# A nanobody against the FKBP-type domain of trigger factor

Let's begin with a phenylalanine on a loop of our target, right where the nanobody's CDR3 crosses the surface. The target is the FKBP-type PPIase domain of trigger factor from Bdellovibrio bacteriovorus. All the structures and outcomes here are computed predictions, and none is measured.

The target: GDIAVINFEGFMGGAPLENGSGTDHHLELGAKQFIEGFEDGIVGMKKGETKTLSLKFPDPYHSAELAGKPVEFKVTLNQIKAKVLP

The starting nanobody: QVQLQESGGGLVQAGGSLRLSCTVSGRISSPDTMGWFRQAAGKGREFVAAMNWGDGRTYHTDSVKGRFTISKDSAKNTMYLQMNSLKPEDTAVYYCAHLHLFARDLTPRSVPNWGQGTQVTVSS

Numbering runs sequentially along each chain, with no antibody scheme. Our phenylalanine is the target's F34, which lines a hydrophobic pocket with F8, L17, F57 and F73. The binder's F102 sits inside, while nearby CDR3 backbone hydrogen-bonds to the target's Q33, I35, Y61 and H62. Each design edits the baseline, meaning the best binder so far.

Design 1. We evaluate S29N in CDR1 with F102T, R109Y and V111T in CDR3, and the predicted binding is looser than the baseline's. Before, S29 lay against the target's N19, F102 filled the pocket, R109 met K32 and Q33, and V111 grazed Q33. Now no reliable complex emerges. Losing the ring is a plausible cause, but we cannot separate the edits.

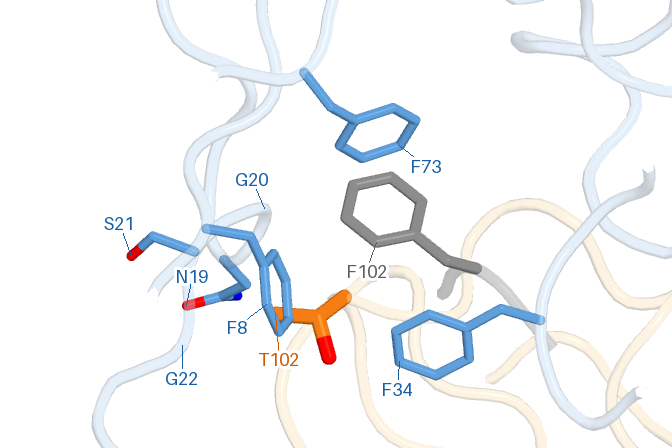
F102T laid onto the earlier pose near the target's F8, F34 and F73, with the old side chain gray, the new one orange and target residues blue. The close-ups each come from a single predicted structure, whose polar contacts are dashed; the discussion ignores those that don't recur across predictions.

Design 2. Consider D105T in CDR3: predicted affinity rises. Neither side chain holds a lasting contact with the target. Elsewhere, the binder's R27 picks up the target's E18 and N19, and S29 shifts from N19 to E18. Removing a negative charge may suit this acidic target, though the local contacts offer no explanation. We carry D105T forward.

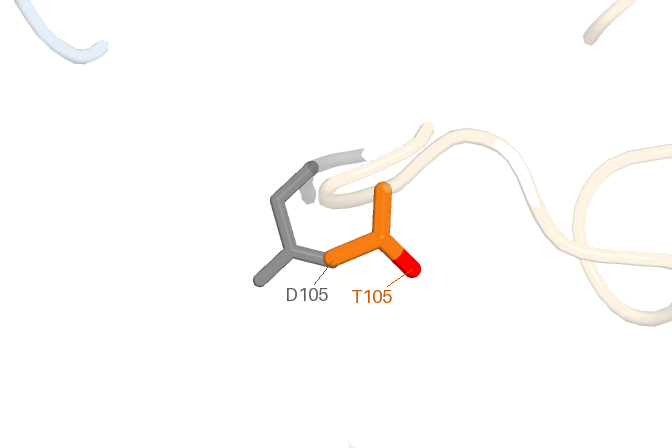
D105T, with no target residue close enough to draw.

Design 3. Introducing S30T into CDR1 sharply lowers predicted affinity. Serine hydrogen-bonded to the target's E65, and with threonine the binder cannot be placed reliably. The hydroxyl is still there, so perhaps branching next to the backbone disturbs the loop.

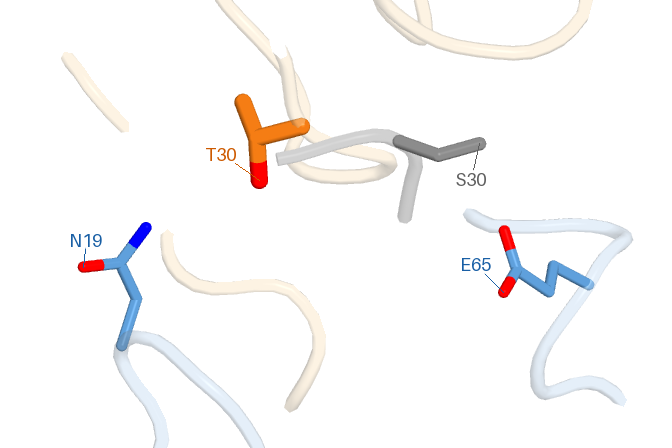
S30T laid onto the earlier pose, beside the target's N19 and E65.

Design 4. Applied together, P31A, D55E, L101Y and L106P are predicted to be highly detrimental. In CDR1, P31 met the target's S63, E65 and L66; in CDR2, D55 bonded to A64's backbone; in CDR3, L101 lay against L17 and L66, and L106 against H62. The modelled complex becomes uncertain, and with every loop altered, we cannot single out a cause.

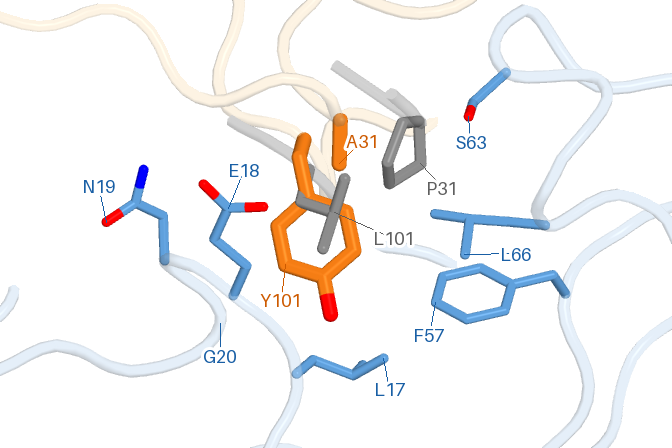
L101Y and P31A near the target's L17, S63 and L66.

Design 5. With D32S, N52S, R109L and S110T, the complex is predicted to form far less readily. CDR1's D32 bonded to the target's N19, and CDR2's N52 to H62's backbone. In CDR3, R109 reached E28, A31 and Q33, while S110 had no lasting partner. No dependable arrangement remains. The serines may be too short for those bonds, but neither is tested alone.

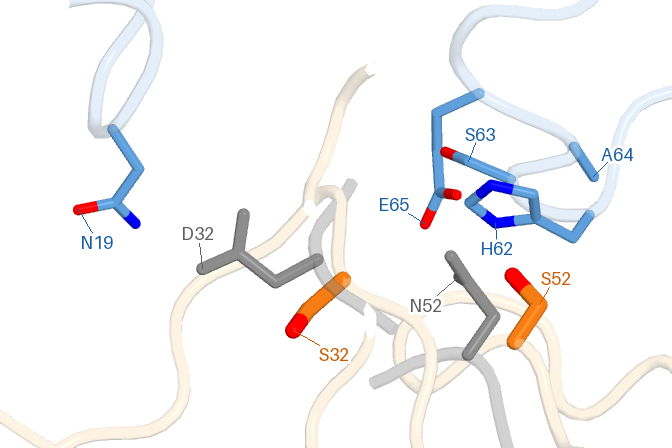
N52S and D32S near the target's N19, H62 and S63.

Design 6. The L101W change in CDR3 badly hurts predicted binding. Leucine nestled against the target's L17 and L66, with its backbone bonded to Y61. Tryptophan yields no convincing complex, and I suspect its double ring is too bulky for the pocket's edge.

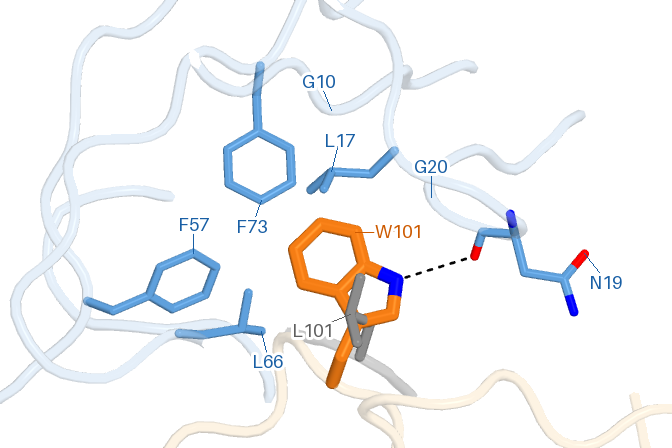
L101W among the target's L17, F57 and L66.

Design 7. Next comes F102R, giving a much looser predicted binder. Phenylalanine sat among the target's aromatic rings, whereas arginine finds no settled position. Burying a charge without an acidic partner is costly, which probably explains the loss.

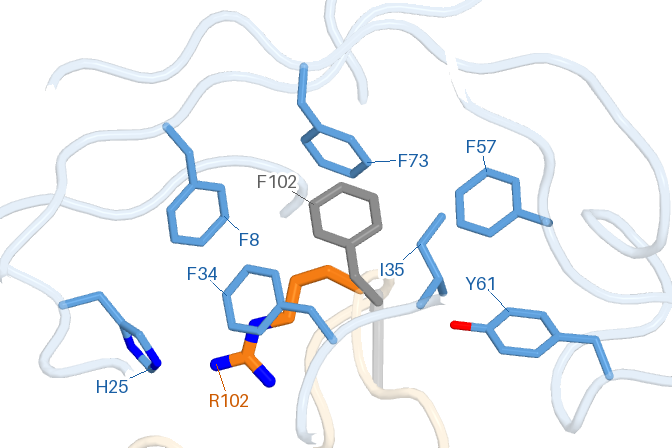
F102R among the target's F8, F34, F57 and F73.

Design 8. Take L101V: relative to the baseline, predicted affinity falls. The backbone bond to the target's Y61 survives, but the contacts with L17 and L66 disappear. Valine is hydrophobic too, yet apparently too short to reach them.

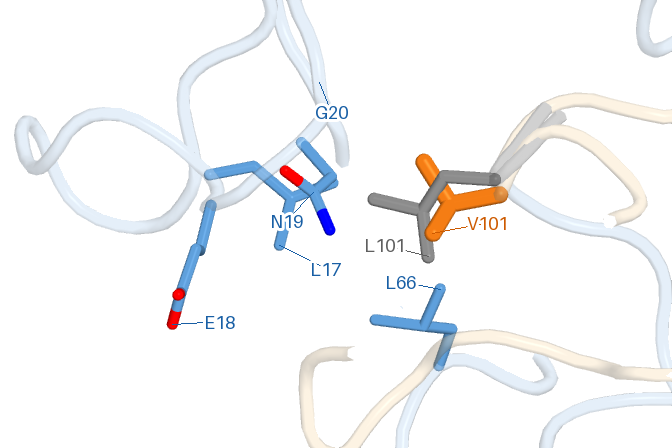
L101V near the target's L17 and L66.

Design 9. Introducing F102Y and P112S into CDR3 raises predicted affinity. Tyrosine keeps phenylalanine's pocket contacts and adds hydrogen bonds to the backbone of the target's G10 and G20. Position 112 has no steady contact either way, though the binder's nearby S110 now bonds to Q33. It is tempting to credit the hydroxyl, but the edits arrive together. Both join the baseline.

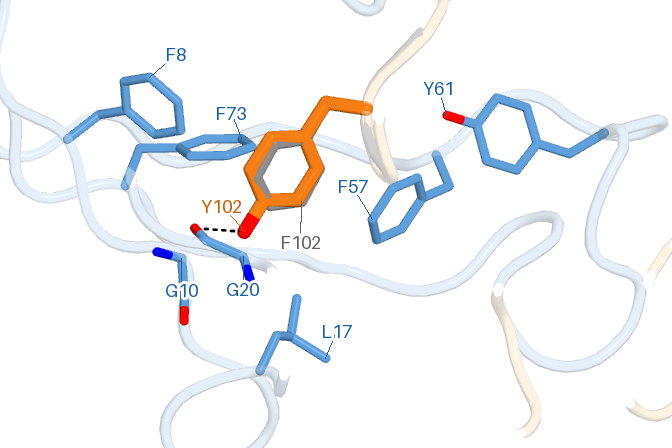
F102Y with the target's F8, G10, G20 and F73.

Design 10. Applied to CDR3, R104F is predicted to be detrimental. Arginine stretched along the target's K32, F34, I35 and E36 and hydrogen-bonded to F34's backbone. Phenylalanine keeps F34, I35 and the backbone pairing with Q33, but loses the rest. This partly polar stretch seems to prefer a long hydrogen-bond donor.

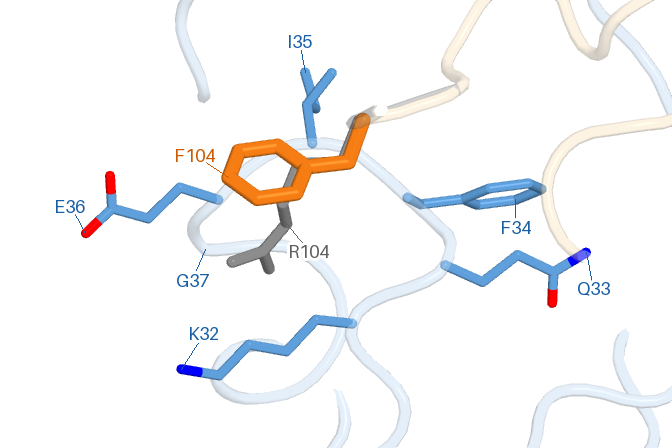
R104F along the target's K32, F34, I35 and E36.

Design 11. With L101K, the complex is predicted to form about as readily. Lysine gives up the target's L17, keeps L66 and Y61, and bonds to the backbone of E18 and N19. Meanwhile, CDR1 loses contacts with E18 and E65. Gains and losses may cancel, and we keep leucine.

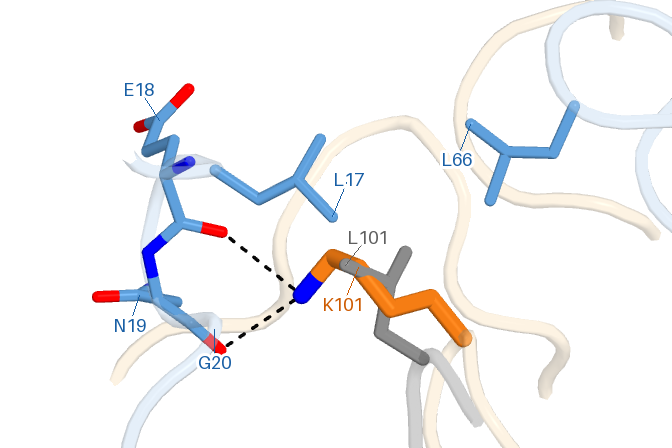
L101K beside the target's E18, N19 and L66.

Design 12. The Y102F change is roughly neutral for predicted binding. The bonds to the target's G10 and G20 vanish, while the ring's contacts remain. So the ring seems to do most of the work, and design 9 may owe something to P112S. Tyrosine stays in the baseline.

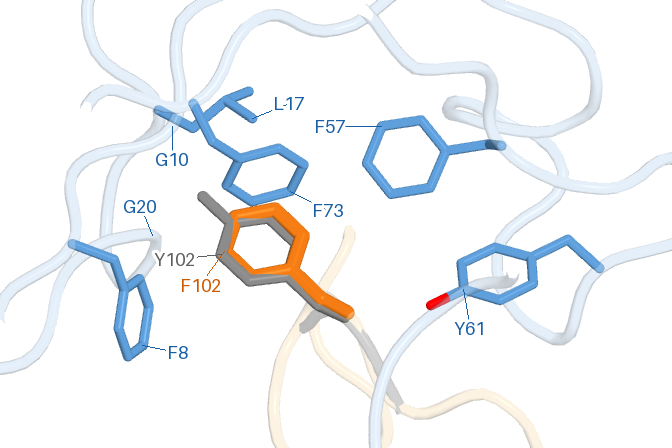
Y102F with the target's G10, G20, F57 and F73.

Design 13. Now we evaluate A103L in CDR3, and the predicted binding is far looser. Alanine's backbone bonded to the target's Y61 and H62; with leucine, there is no trustworthy placement. Such a close backbone approach probably leaves little room for a side chain.

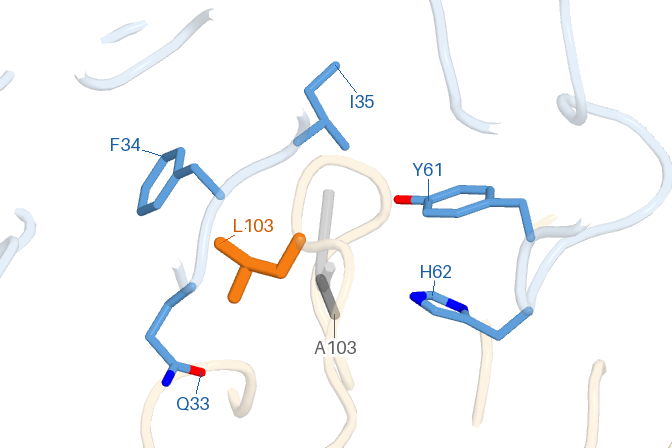
A103L near the target's F34, Y61 and H62.

Design 14. Consider L101M with Y102N: predicted affinity drops. Methionine keeps leucine's partners and adds the target's G20 and F57. Asparagine retains F34, F73 and the backbone pairing with I35, but loses F8, L17, G10, G20 and F57. An underfilled pocket is the likelier cause, though neither edit is isolated.

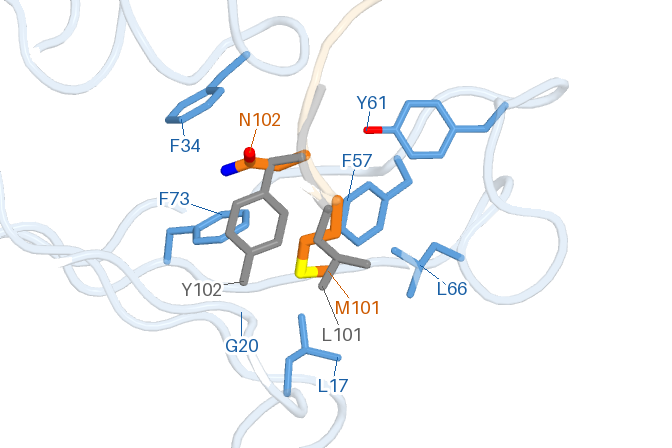
Y102N and L101M among the target's L17, F34, F57 and F73.

Design 15. Introducing D55N into CDR2 lowers predicted affinity. Aspartate hydrogen-bonded to the backbone of the target's A64, which asparagine only brushes, and the binder's N52 also lets go of H62 and S63. A charged carboxylate is the stronger acceptor and may steady this whole loop.

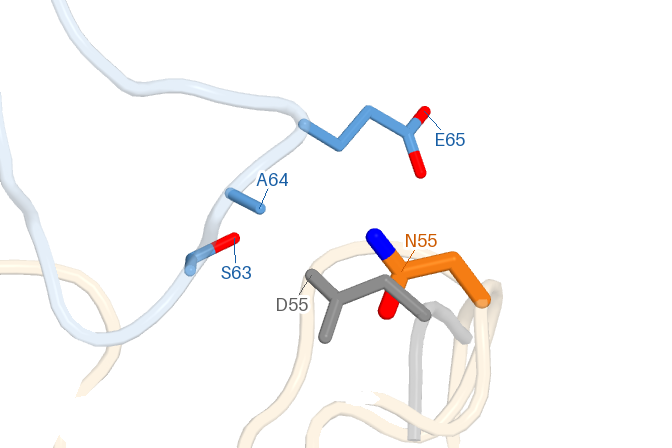
D55N beside the target's S63, A64 and E65.

Design 16. Applied together, N52K, Y102F, R109K and S110A are predicted to be severely detrimental. N52 held the target's H62 and S63, Y102 filled the pocket, and R109 and S110 bonded to Q33. Now the binder's position is unresolved. Since Y102F alone is neutral, suspicion falls on the other edits.

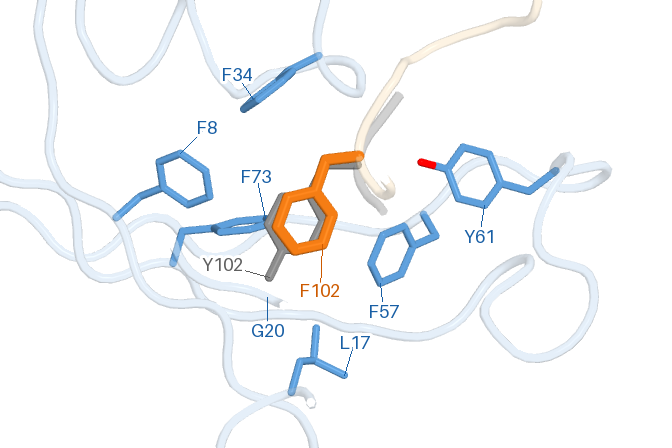
Y102F among the target's F8, F34, F57 and F73.

Design 17. With S30K, P31Y and D32E in CDR1 and R109L in CDR3, the complex is predicted to form more readily. K30 replaces a hydrogen bond to the target's E65 with a salt bridge. Y31 loses proline's backbone bond to S63 but covers L17 as well as E65 and L66. E32 keeps the bond to N19 and now rests against it, while L109 gives up A31 and retains the backbone bond to Q33. Charge pairing and extra hydrophobic cover may both help, though the credit belongs to the set. We carry all four forward.

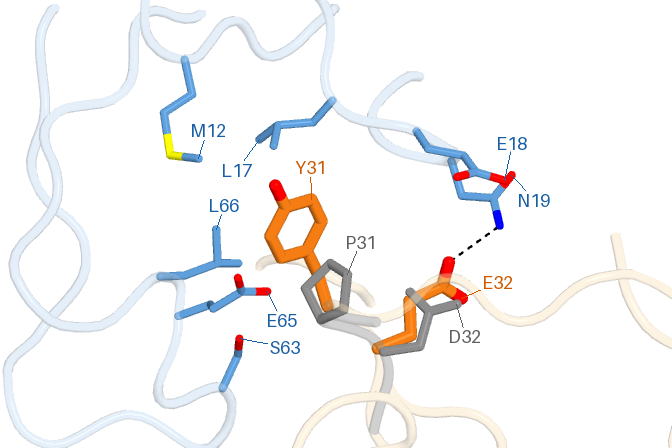
P31Y and D32E near the target's L17, N19, E65 and L66.

Design 18. The L101F change is about neutral for predicted binding. Phenylalanine keeps the target's L17 and Y61 and reaches G20, F57 and F73, but the binder's H100 loses F34 and CDR1 contacts shift. A single ring evidently fits without a net gain, so leucine stays.

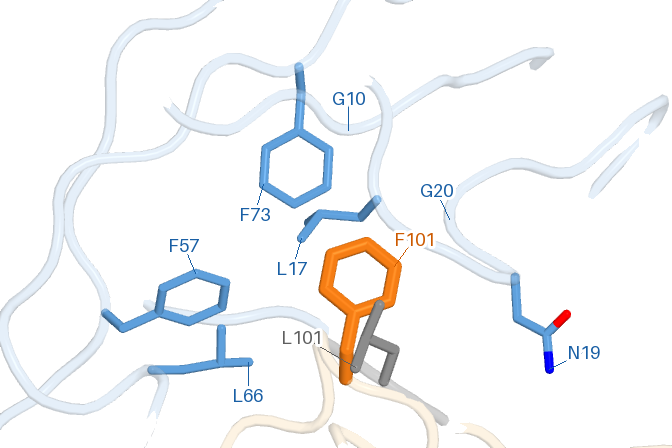
L101F among the target's L17, F57 and F73.

Design 19. Here we evaluate S110L in CDR3, giving a much looser predicted binder. Serine only skimmed the target's Q33. Leucine presses against it, and the binder's L109 loses its backbone bond there. Bulk may displace the loop, although contacts are gained elsewhere and the size of the drop is not well explained.

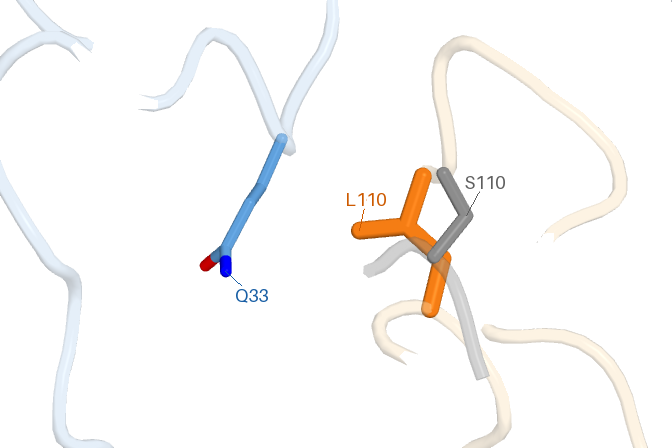
S110L beside the target's Q33.

The best binder overall is design 17, carrying S30K, P31Y, D32E, F102Y, D105T, R109L and P112S. It is predicted to bind far better than the start, with a confidently modelled interface.

Its sequence: QVQLQESGGGLVQAGGSLRLSCTVSGRISKYETMGWFRQAAGKGREFVAAMNWGDGRTYHTDSVKGRFTISKDSAKNTMYLQMNSLKPEDTAVYYCAHLHLYARTLTPLSVSNWGQGTQVTVSS

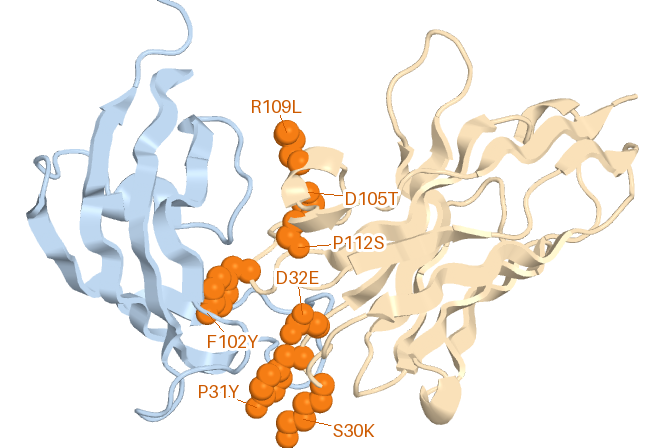
The final complex, with the target pale blue, the binder pale orange and side chains that differ from the start as orange spheres.

So what does this target want? The predictions favor phenylalanine or tyrosine at binder position 102, filling the pocket beside the target's F34. Around it, they favor a small residue at 103, where the backbone meets Y61 and H62, and arginine at 104, along K32 to E36. Position 101 accepts leucine, lysine or phenylalanine, which suggests it needs reach without excessive bulk.

At the rim, the predictions favor the binder's D55 against the target's A64, and K30, Y31 and E32 as a group facing E65, L17, L66 and N19. T105 and perhaps S112 appear to help indirectly. The choices to avoid are arginine and probably small polar residues at 102, valine or tryptophan at 101, leucine at 103 or 110, phenylalanine at 104, asparagine at 55 and threonine at 30.